The target is D,D-heptose 1,7-bisphosphate phosphatase from Litorivicinus lipolyticus.

Target sequence: MLPRVVILDRDGVINRDRDDYVKSAAQWEPEKGAIEAIAKLRALGCWVGIATNQSGLARGLFSSADLDAMHQKLRGLVRAHGHEINAIAHCFHLPDAGCLCRKPETGLLHQLQTAYGKSFVSRETCMVGDSHKDLLAAAAFGIPAVLVRTGKGRLTEKHQAIKNPVFDSLKHWVDSLA

Starting minibinder: MSLVDRYLDQAARIAEESGDPEKARELVDSLREALEAEEADDDDEDDEAARERRRQRLLRLMYDKMYEAGLLPVSVVQ

In silico complex, binder last:
Amino acid sequence: MLPRVVILDRDGVINRDRDDYVKSAAQWEPEKGAIEAIAKLRALGCWVGIATNQSGLARGLFSSADLDAMHQKLRGLVRAHGHEINAIAHCFHLPDAGCLCRKPETGLLHQLQTAYGKSFVSRETCMVGDSHKDLLAAAAFGIPAVLVRTGKGRLTEKHQAIKNPVFDSLKHWVDSLA
Amino acid sequence: MSLVDRYLDQAARIAEESGDPEKARELVDSLREALEAEEADDDDEDDEAARERRRQRLLRLMYDKMYEAGLLPVSVVQ
């Protein structure tokens, strides 16, 4: 079934993951097929939001301006295909900060739902992530999720009892929709 | 710390990070009233699923008010 709302993790789903953090637009590189996949989702009429944990900000590894530059690069690549990402929400907190937004908490999903302007209907929404915290955030929020094997996805699949559907990449999942 | 106090602390931290302390104070005051009204119907002895649904409703209320105040760092294109 084609969703009306798609919520994407950024690192390891849209862009290549890095062990030492993505700290600049220069270090931000798209995952193979990811930009085309986002453009295809938009062409199919899906509202596309991004929910990303970015603790590098609180760690002092890059600035808000660096993060904005990364997201402008991402939007520029999608615009080159004639489309626009609808919303990007990020959490800058450290894992032990006790915040409400860092996945597996659900705050980023609530931020995106507010930007959407109405409730995410479970049967019309899908979250896509590469790590267990993405799947947990989706489950706690009450929406379905799929795991992709890019980024940390193979480790997630290996180390967790995953019951969610699994795809090799964002592009492979999107190609399966239509 | 109560659930409402925890949410107010998080909202205050996010609002302070926005760099507009007057907006942060107004948000916290408005949010406290709304969250305390919702907490008055609290039933902590319900099952875990009911507690989680109420938690998610409170989170939605908090983020809706923060968004209305222009205090969320959500990058939106309509």

Every structure and every effect on binding we discuss is a computed prediction, with no measurement behind it.

We begin with Arg60Ile, in the binder's third helix, and predicted affinity falls. Arg60 hydrogen-bonds to the target's Ser119, which the short, nonpolar isoleucine side chain cannot do. Losing that bond may be the cause, but the mutant cannot be placed on the target with confidence. The starting design remains our parent sequence, the one we build on and compare against.

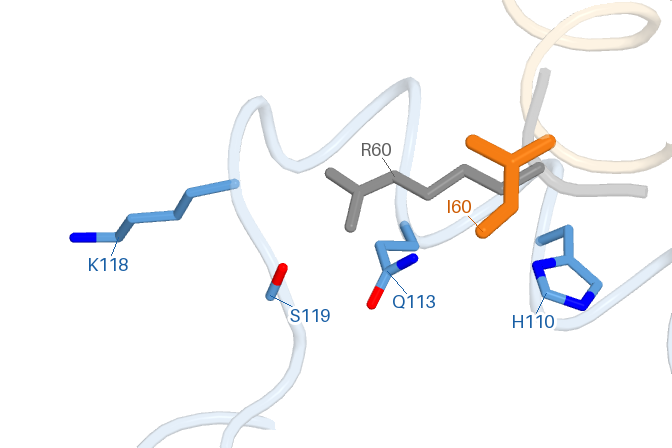
Arg60Ile near the target's His110, Gln113, Lys118 and Ser119, with the old side chain gray, the new one orange and target residues blue. Dashes in these pictures mark polar contacts in a single prediction; some don't hold up in repeat predictions, and the text doesn't count them.

On the same helix, Gln56Leu with Leu59Asn is predicted to weaken binding greatly. In the parent sequence, Gln56 hydrogen-bonds to the target's Thr106 and His110, while Leu59 rests against its Leu100 and His110. We have put a greasy group where hydrogen bonds form and a polar one into a packing site. No reliable binding mode emerges, and either swap could be responsible.

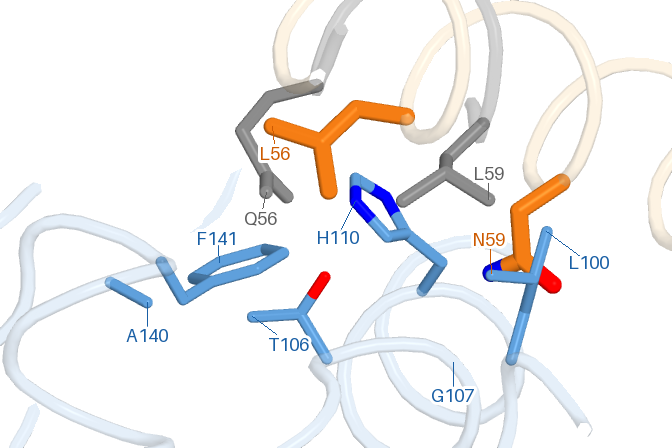
Gln56Leu and Leu59Asn among the target's Leu100, Thr106, His110 and Phe141.

Now take Tyr63His, further along that helix. The modelled interaction gets much weaker. Tyr63 lies across Gly107, His110 and Gln111 on a target helix, where glycine's lack of a side chain leaves room for a broad ring. Histidine is smaller and more polar, so it probably covers this patch poorly, though the mutant's placement is uncertain.

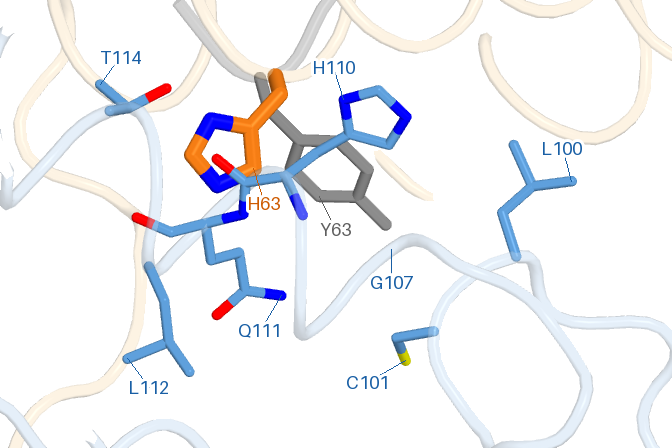
Tyr63His, laid onto the parent sequence's pose, beside the target's Gly107, His110 and Gln111.

Next we pair Arg55Lys with Ser75Asp, and predicted affinity rises. In the third helix, Lys55 keeps the salt bridge that arginine makes with the target's Glu105. In the binder's tail, Ser75 hydrogen-bonds to the target's Arg75, which happens to share its number, and pairs backbone to backbone with the target's Ile88. Aspartate preserves the backbone bonds, adds a salt bridge to that arginine and packs against Ile88. The new charge pair is a plausible explanation, although the swaps come together. Both go into the parent sequence.

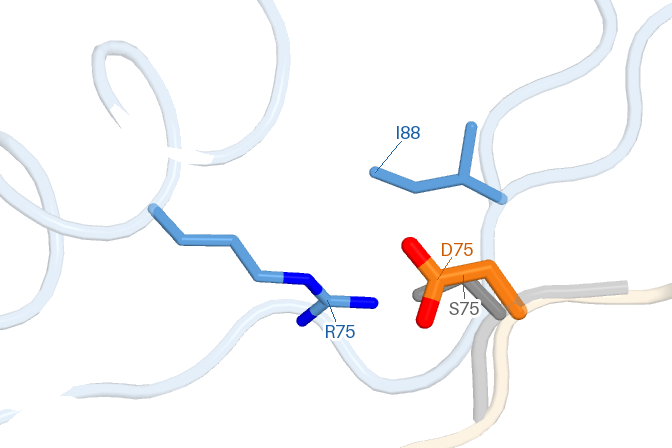
Ser75Asp with the target's Arg75 and Ile88.

Leu59Phe is expected to reduce affinity sharply. Leucine fits against the target's Leu100 and His110, whereas with phenylalanine the binder finds no convincing position. Both residues are hydrophobic, so I would infer that the ring is too bulky or rigid for this space.

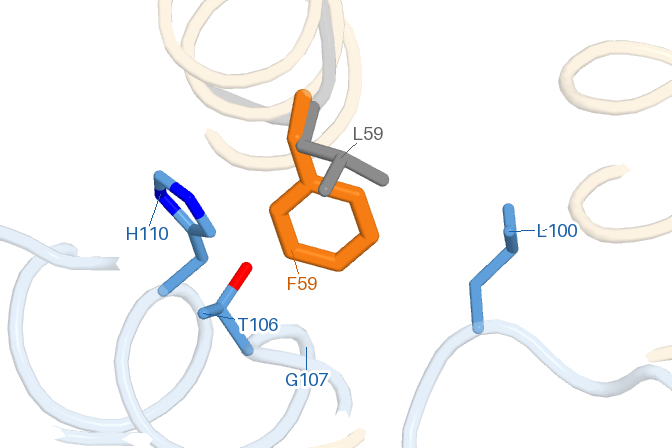
Leu59Phe, laid onto the parent sequence's pose, near the target's Leu100, Thr106, Gly107 and His110.

Back in the tail, Asp75Glu leaves predicted affinity about the same. The longer acid keeps the salt bridge to the target's Arg75 and the backbone pairing with Ile88. It gives up the packing on Ile88 and the backbone bond to the arginine, and approaches the like charge of the target's Asp68. Meanwhile the binder's Val76 gains contact with the target's Ala115. These changes may cancel, and we keep aspartate.

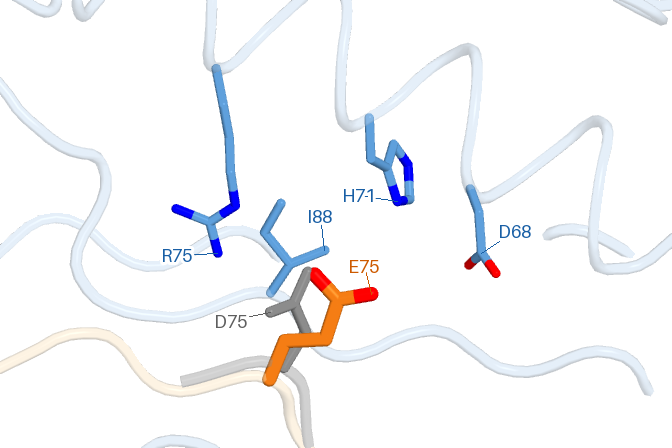
Asp75Glu among the target's Asp68, His71, Arg75 and Ile88.

For Gln10Leu together with Tyr63Phe, the predicted effect is strongly negative. Gln10, in the first helix, leans on the target's Leu100, while leucine only grazes that loop. Phe63 covers the same three target residues as tyrosine, and the binder's Pro73 gains contact with the target's Gln111. The looser hold on the loop could matter, as could the missing hydroxyl, but this mutant cannot separate them.

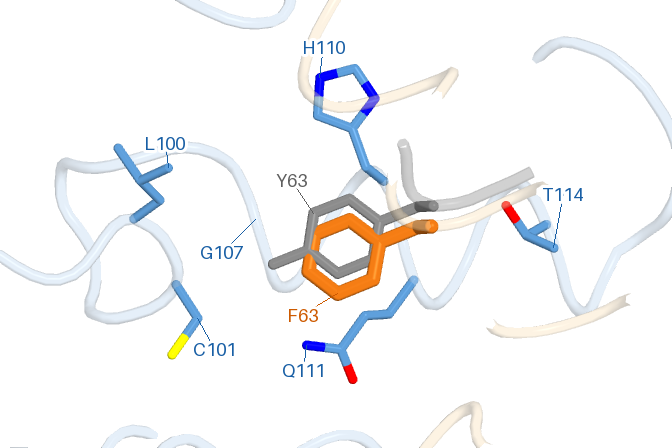
Tyr63Phe against the target's Gly107, His110 and Gln111.

With Tyr67Val, in the third helix, predicted affinity falls steeply. Tyrosine spans the target's Thr114 and Ala115, but valine reaches only Thr114. The smaller side chain presumably buries less surface, and its branching is also less suited to a helix.

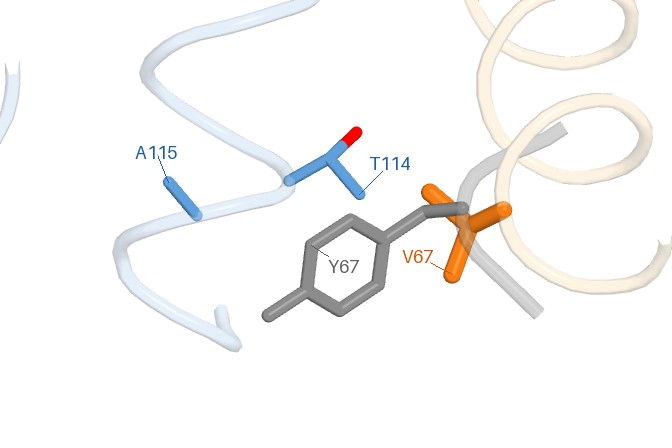
Tyr67Val beside the target's Thr114 and Ala115.

Glu17Asp combined with Leu72Thr makes the modelled interaction far weaker. Glu17, in the first helix, has no lasting target contact in the parent sequence, while Leu72, in the tail, sits on the target's Gln111 and Thr114. Trading that nonpolar cover for a small polar residue is the more obvious suspect, but we have neither a dependable pose nor a single swap to confirm it.

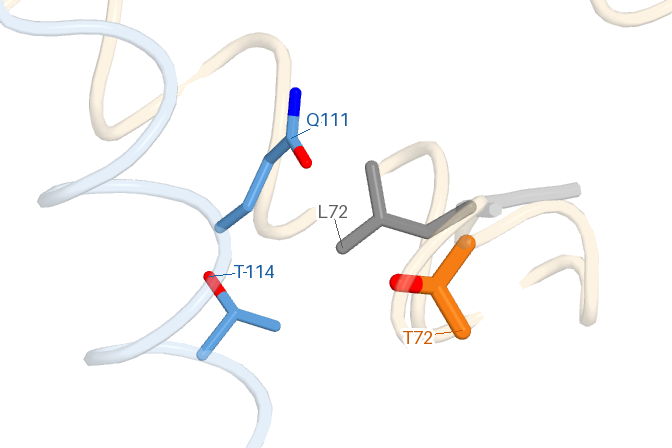
Leu72Thr near the target's Gln111 and Thr114.

Then comes Gln56Glu with Tyr63Phe, which is expected to reduce affinity substantially. Glu56 retains the hydrogen bonds to the target's Thr106 and His110, and Phe63 retains the ring's contacts. The binder's Pro73 again meets the target's Gln111, while its Arg60 loses the bond to Ser119. Those small changes hardly explain so large a drop. Both mutants carrying Phe63 fare badly, which suggests the hydroxyl matters, but each also has another swap.

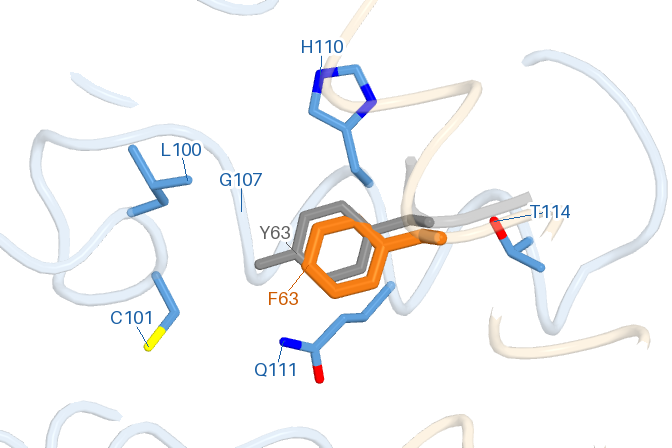
Tyr63Phe, from the mutant that also carries Gln56Glu, with the target's Gly107, His110 and Gln111.

Turning to the first helix, Tyr7Leu is predicted to strengthen binding. Old and new side chains both pack against the target's Leu100, so the contacts offer no clear reason. Perhaps the compact leucine fits that nonpolar partner more neatly. Leu7 joins the parent sequence.

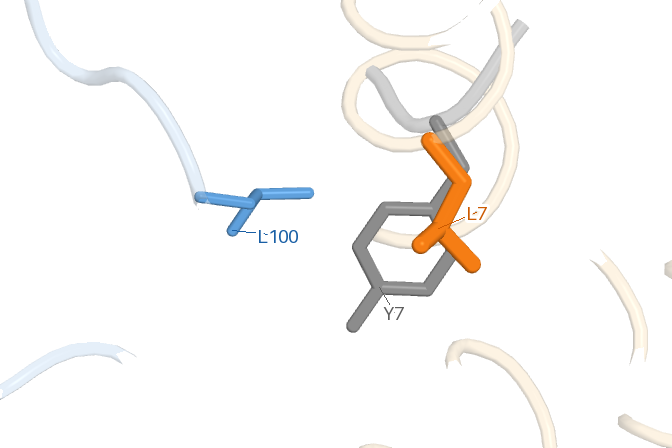
Tyr7Leu next to the target's Leu100.

When we combine Asp44Gly and Asp75Thr, the predicted effect is negative. Position 44 lies in a binder loop and makes no steady target contact with either residue. Thr75 keeps only the backbone pairing with the target's Ile88, losing the salt bridge to its Arg75. Elsewhere, the binder's Tyr67 picks up contact with the target's Ala115, and its Gln10 stops packing on Leu100.

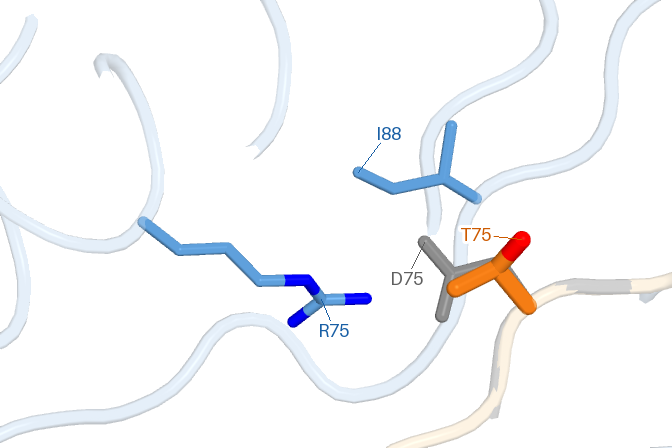
Asp75Thr, from the mutant that also carries Asp44Gly, with the target's Arg75 and Ile88.

Asp75Thr by itself is also predicted to weaken binding, so the glycine is not needed to explain the drop. Again the salt bridge disappears, as does Gln10's packing on the target's Leu100. Since glutamate is tolerated at 75 and threonine is not, a negative charge facing the target's arginine appears to be what counts.

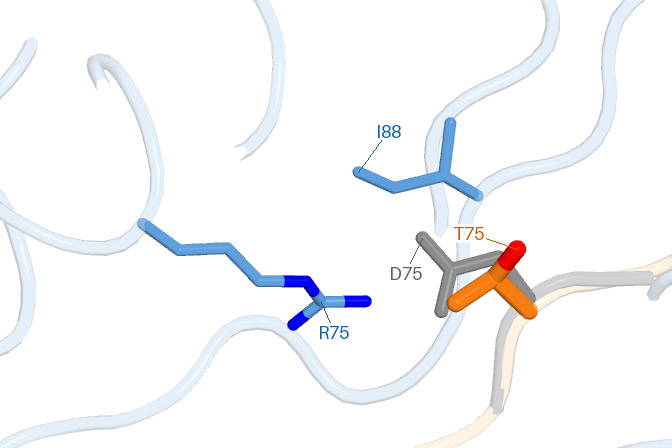
Asp75Thr alone, with the target's Arg75 and Ile88.

Put Leu59Phe together with Leu72Ile, and predicted affinity falls a long way. These leucines normally cover the target's Leu100 and His110, and its Gln111 and Thr114, respectively, but the mutant has no trustworthy pose. Phe59 alone does similar damage, so we learn little about isoleucine at 72.

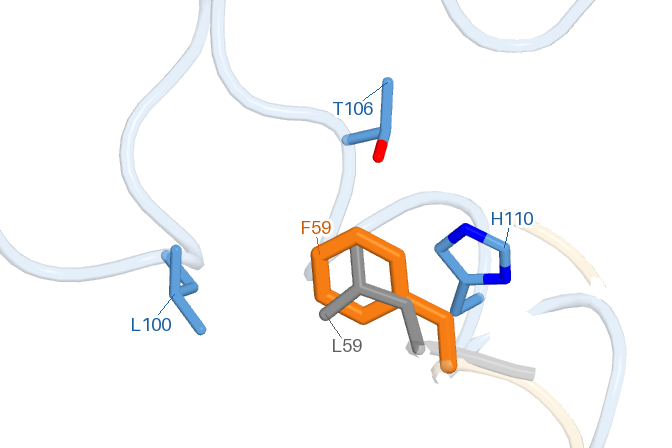
Leu59Phe, from the mutant that also carries Leu72Ile, near the target's Leu100, Thr106 and His110.

Gln10Arg brings essentially no change in the modelled interaction. In the current parent sequence, Gln10 packs on the target's Leu100 and hydrogen-bonds to its backbone, whereas arginine merely brushes His93 and Cys101. Glutamine's contacts therefore seem dispensable, though with nothing gained we leave it in place.

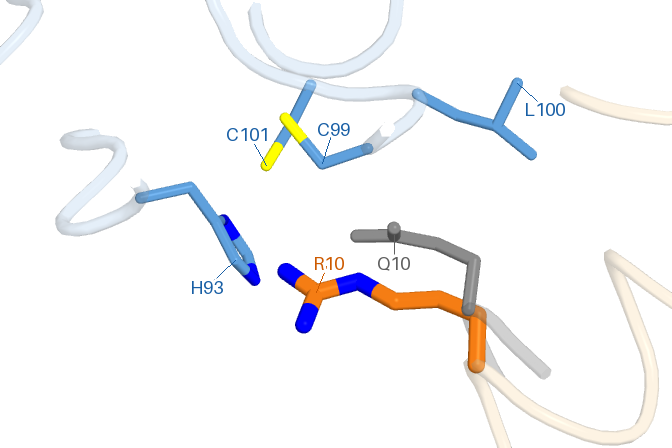
Gln10Arg beside the target's His93, Cys99, Leu100 and Cys101.

Gln10Glu with Leu59Met is expected to enhance affinity. Glu10 packs against the target's Cys99 and Leu100 and hydrogen-bonds to the backbone of both Leu100 and Cys101, a good setting for a carboxylate, which can accept bonds from backbone NH groups. Met59 keeps contact with His110 but lets go of Leu100, and its flexible chain may fit where a ring does not. The binder's Arg13 now touches the target's His93, Tyr67 contacts Ala115, and Asp64 trades its hydrogen bond to Thr114 for packing. We cannot divide the credit, and both swaps are kept.

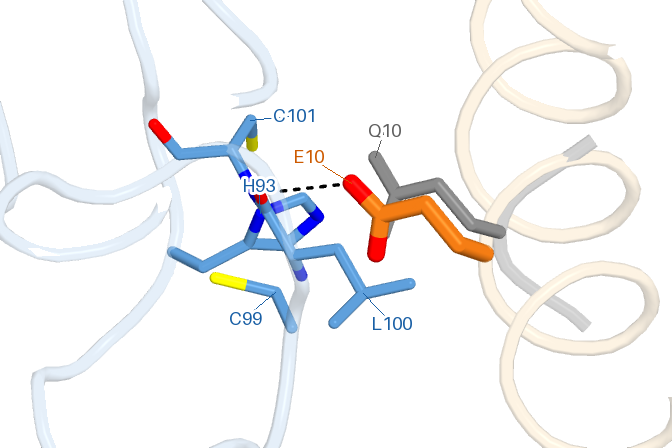
Gln10Glu with the target's His93, Cys99, Leu100 and Cys101.

That mutant is the best design overall. It carries Tyr7Leu, Gln10Glu, Arg55Lys, Leu59Met and Ser75Asp, with a confidently modelled interface and much higher predicted affinity than the starting design.

Final sequence: MSLVDRLLDEAARIAEESGDPEKARELVDSLREALEAEEADDDDEDDEAARERRKQRLMRLMYDKMYEAGLLPVDVVQ

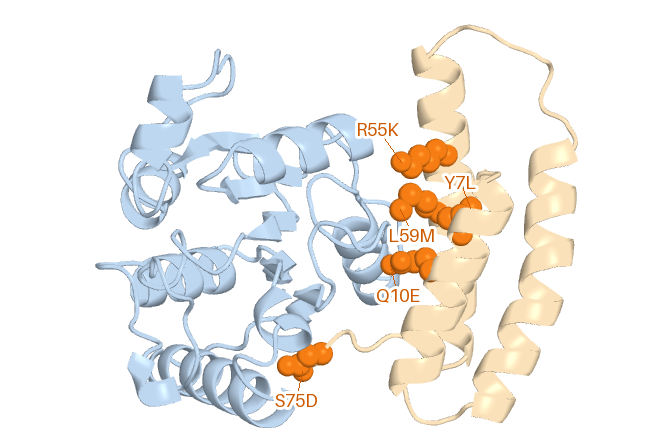
The whole final complex, with the target pale blue, the binder pale orange and side chains that differ from the start as orange spheres.

So what does this target want? Along its helical face from Thr106 to Ala115, the predictions favor tyrosines at binder positions 63 and 67, and leucine or methionine at 59. The best design also retains Gln56 and Arg60 for hydrogen bonds, a positive charge at 55 facing the target's Glu105, and Leu72 against its Gln111. At the target's loop around Leu100, they favor leucine at 7 and, on the evidence of a paired swap, glutamate at 10. In the tail, they favor an acid at 75 facing the target's arginine, alongside backbone pairing with its Ile88 and Asn86.

The predictions argue against phenylalanine at 59, histidine at 63, valine at 67, isoleucine at 60 and loss of the charge at 75. Be cautious, too, with phenylalanine at 63, leucine or glutamate at 56, asparagine at 59 and threonine at 72, although these appear only in combination with other swaps.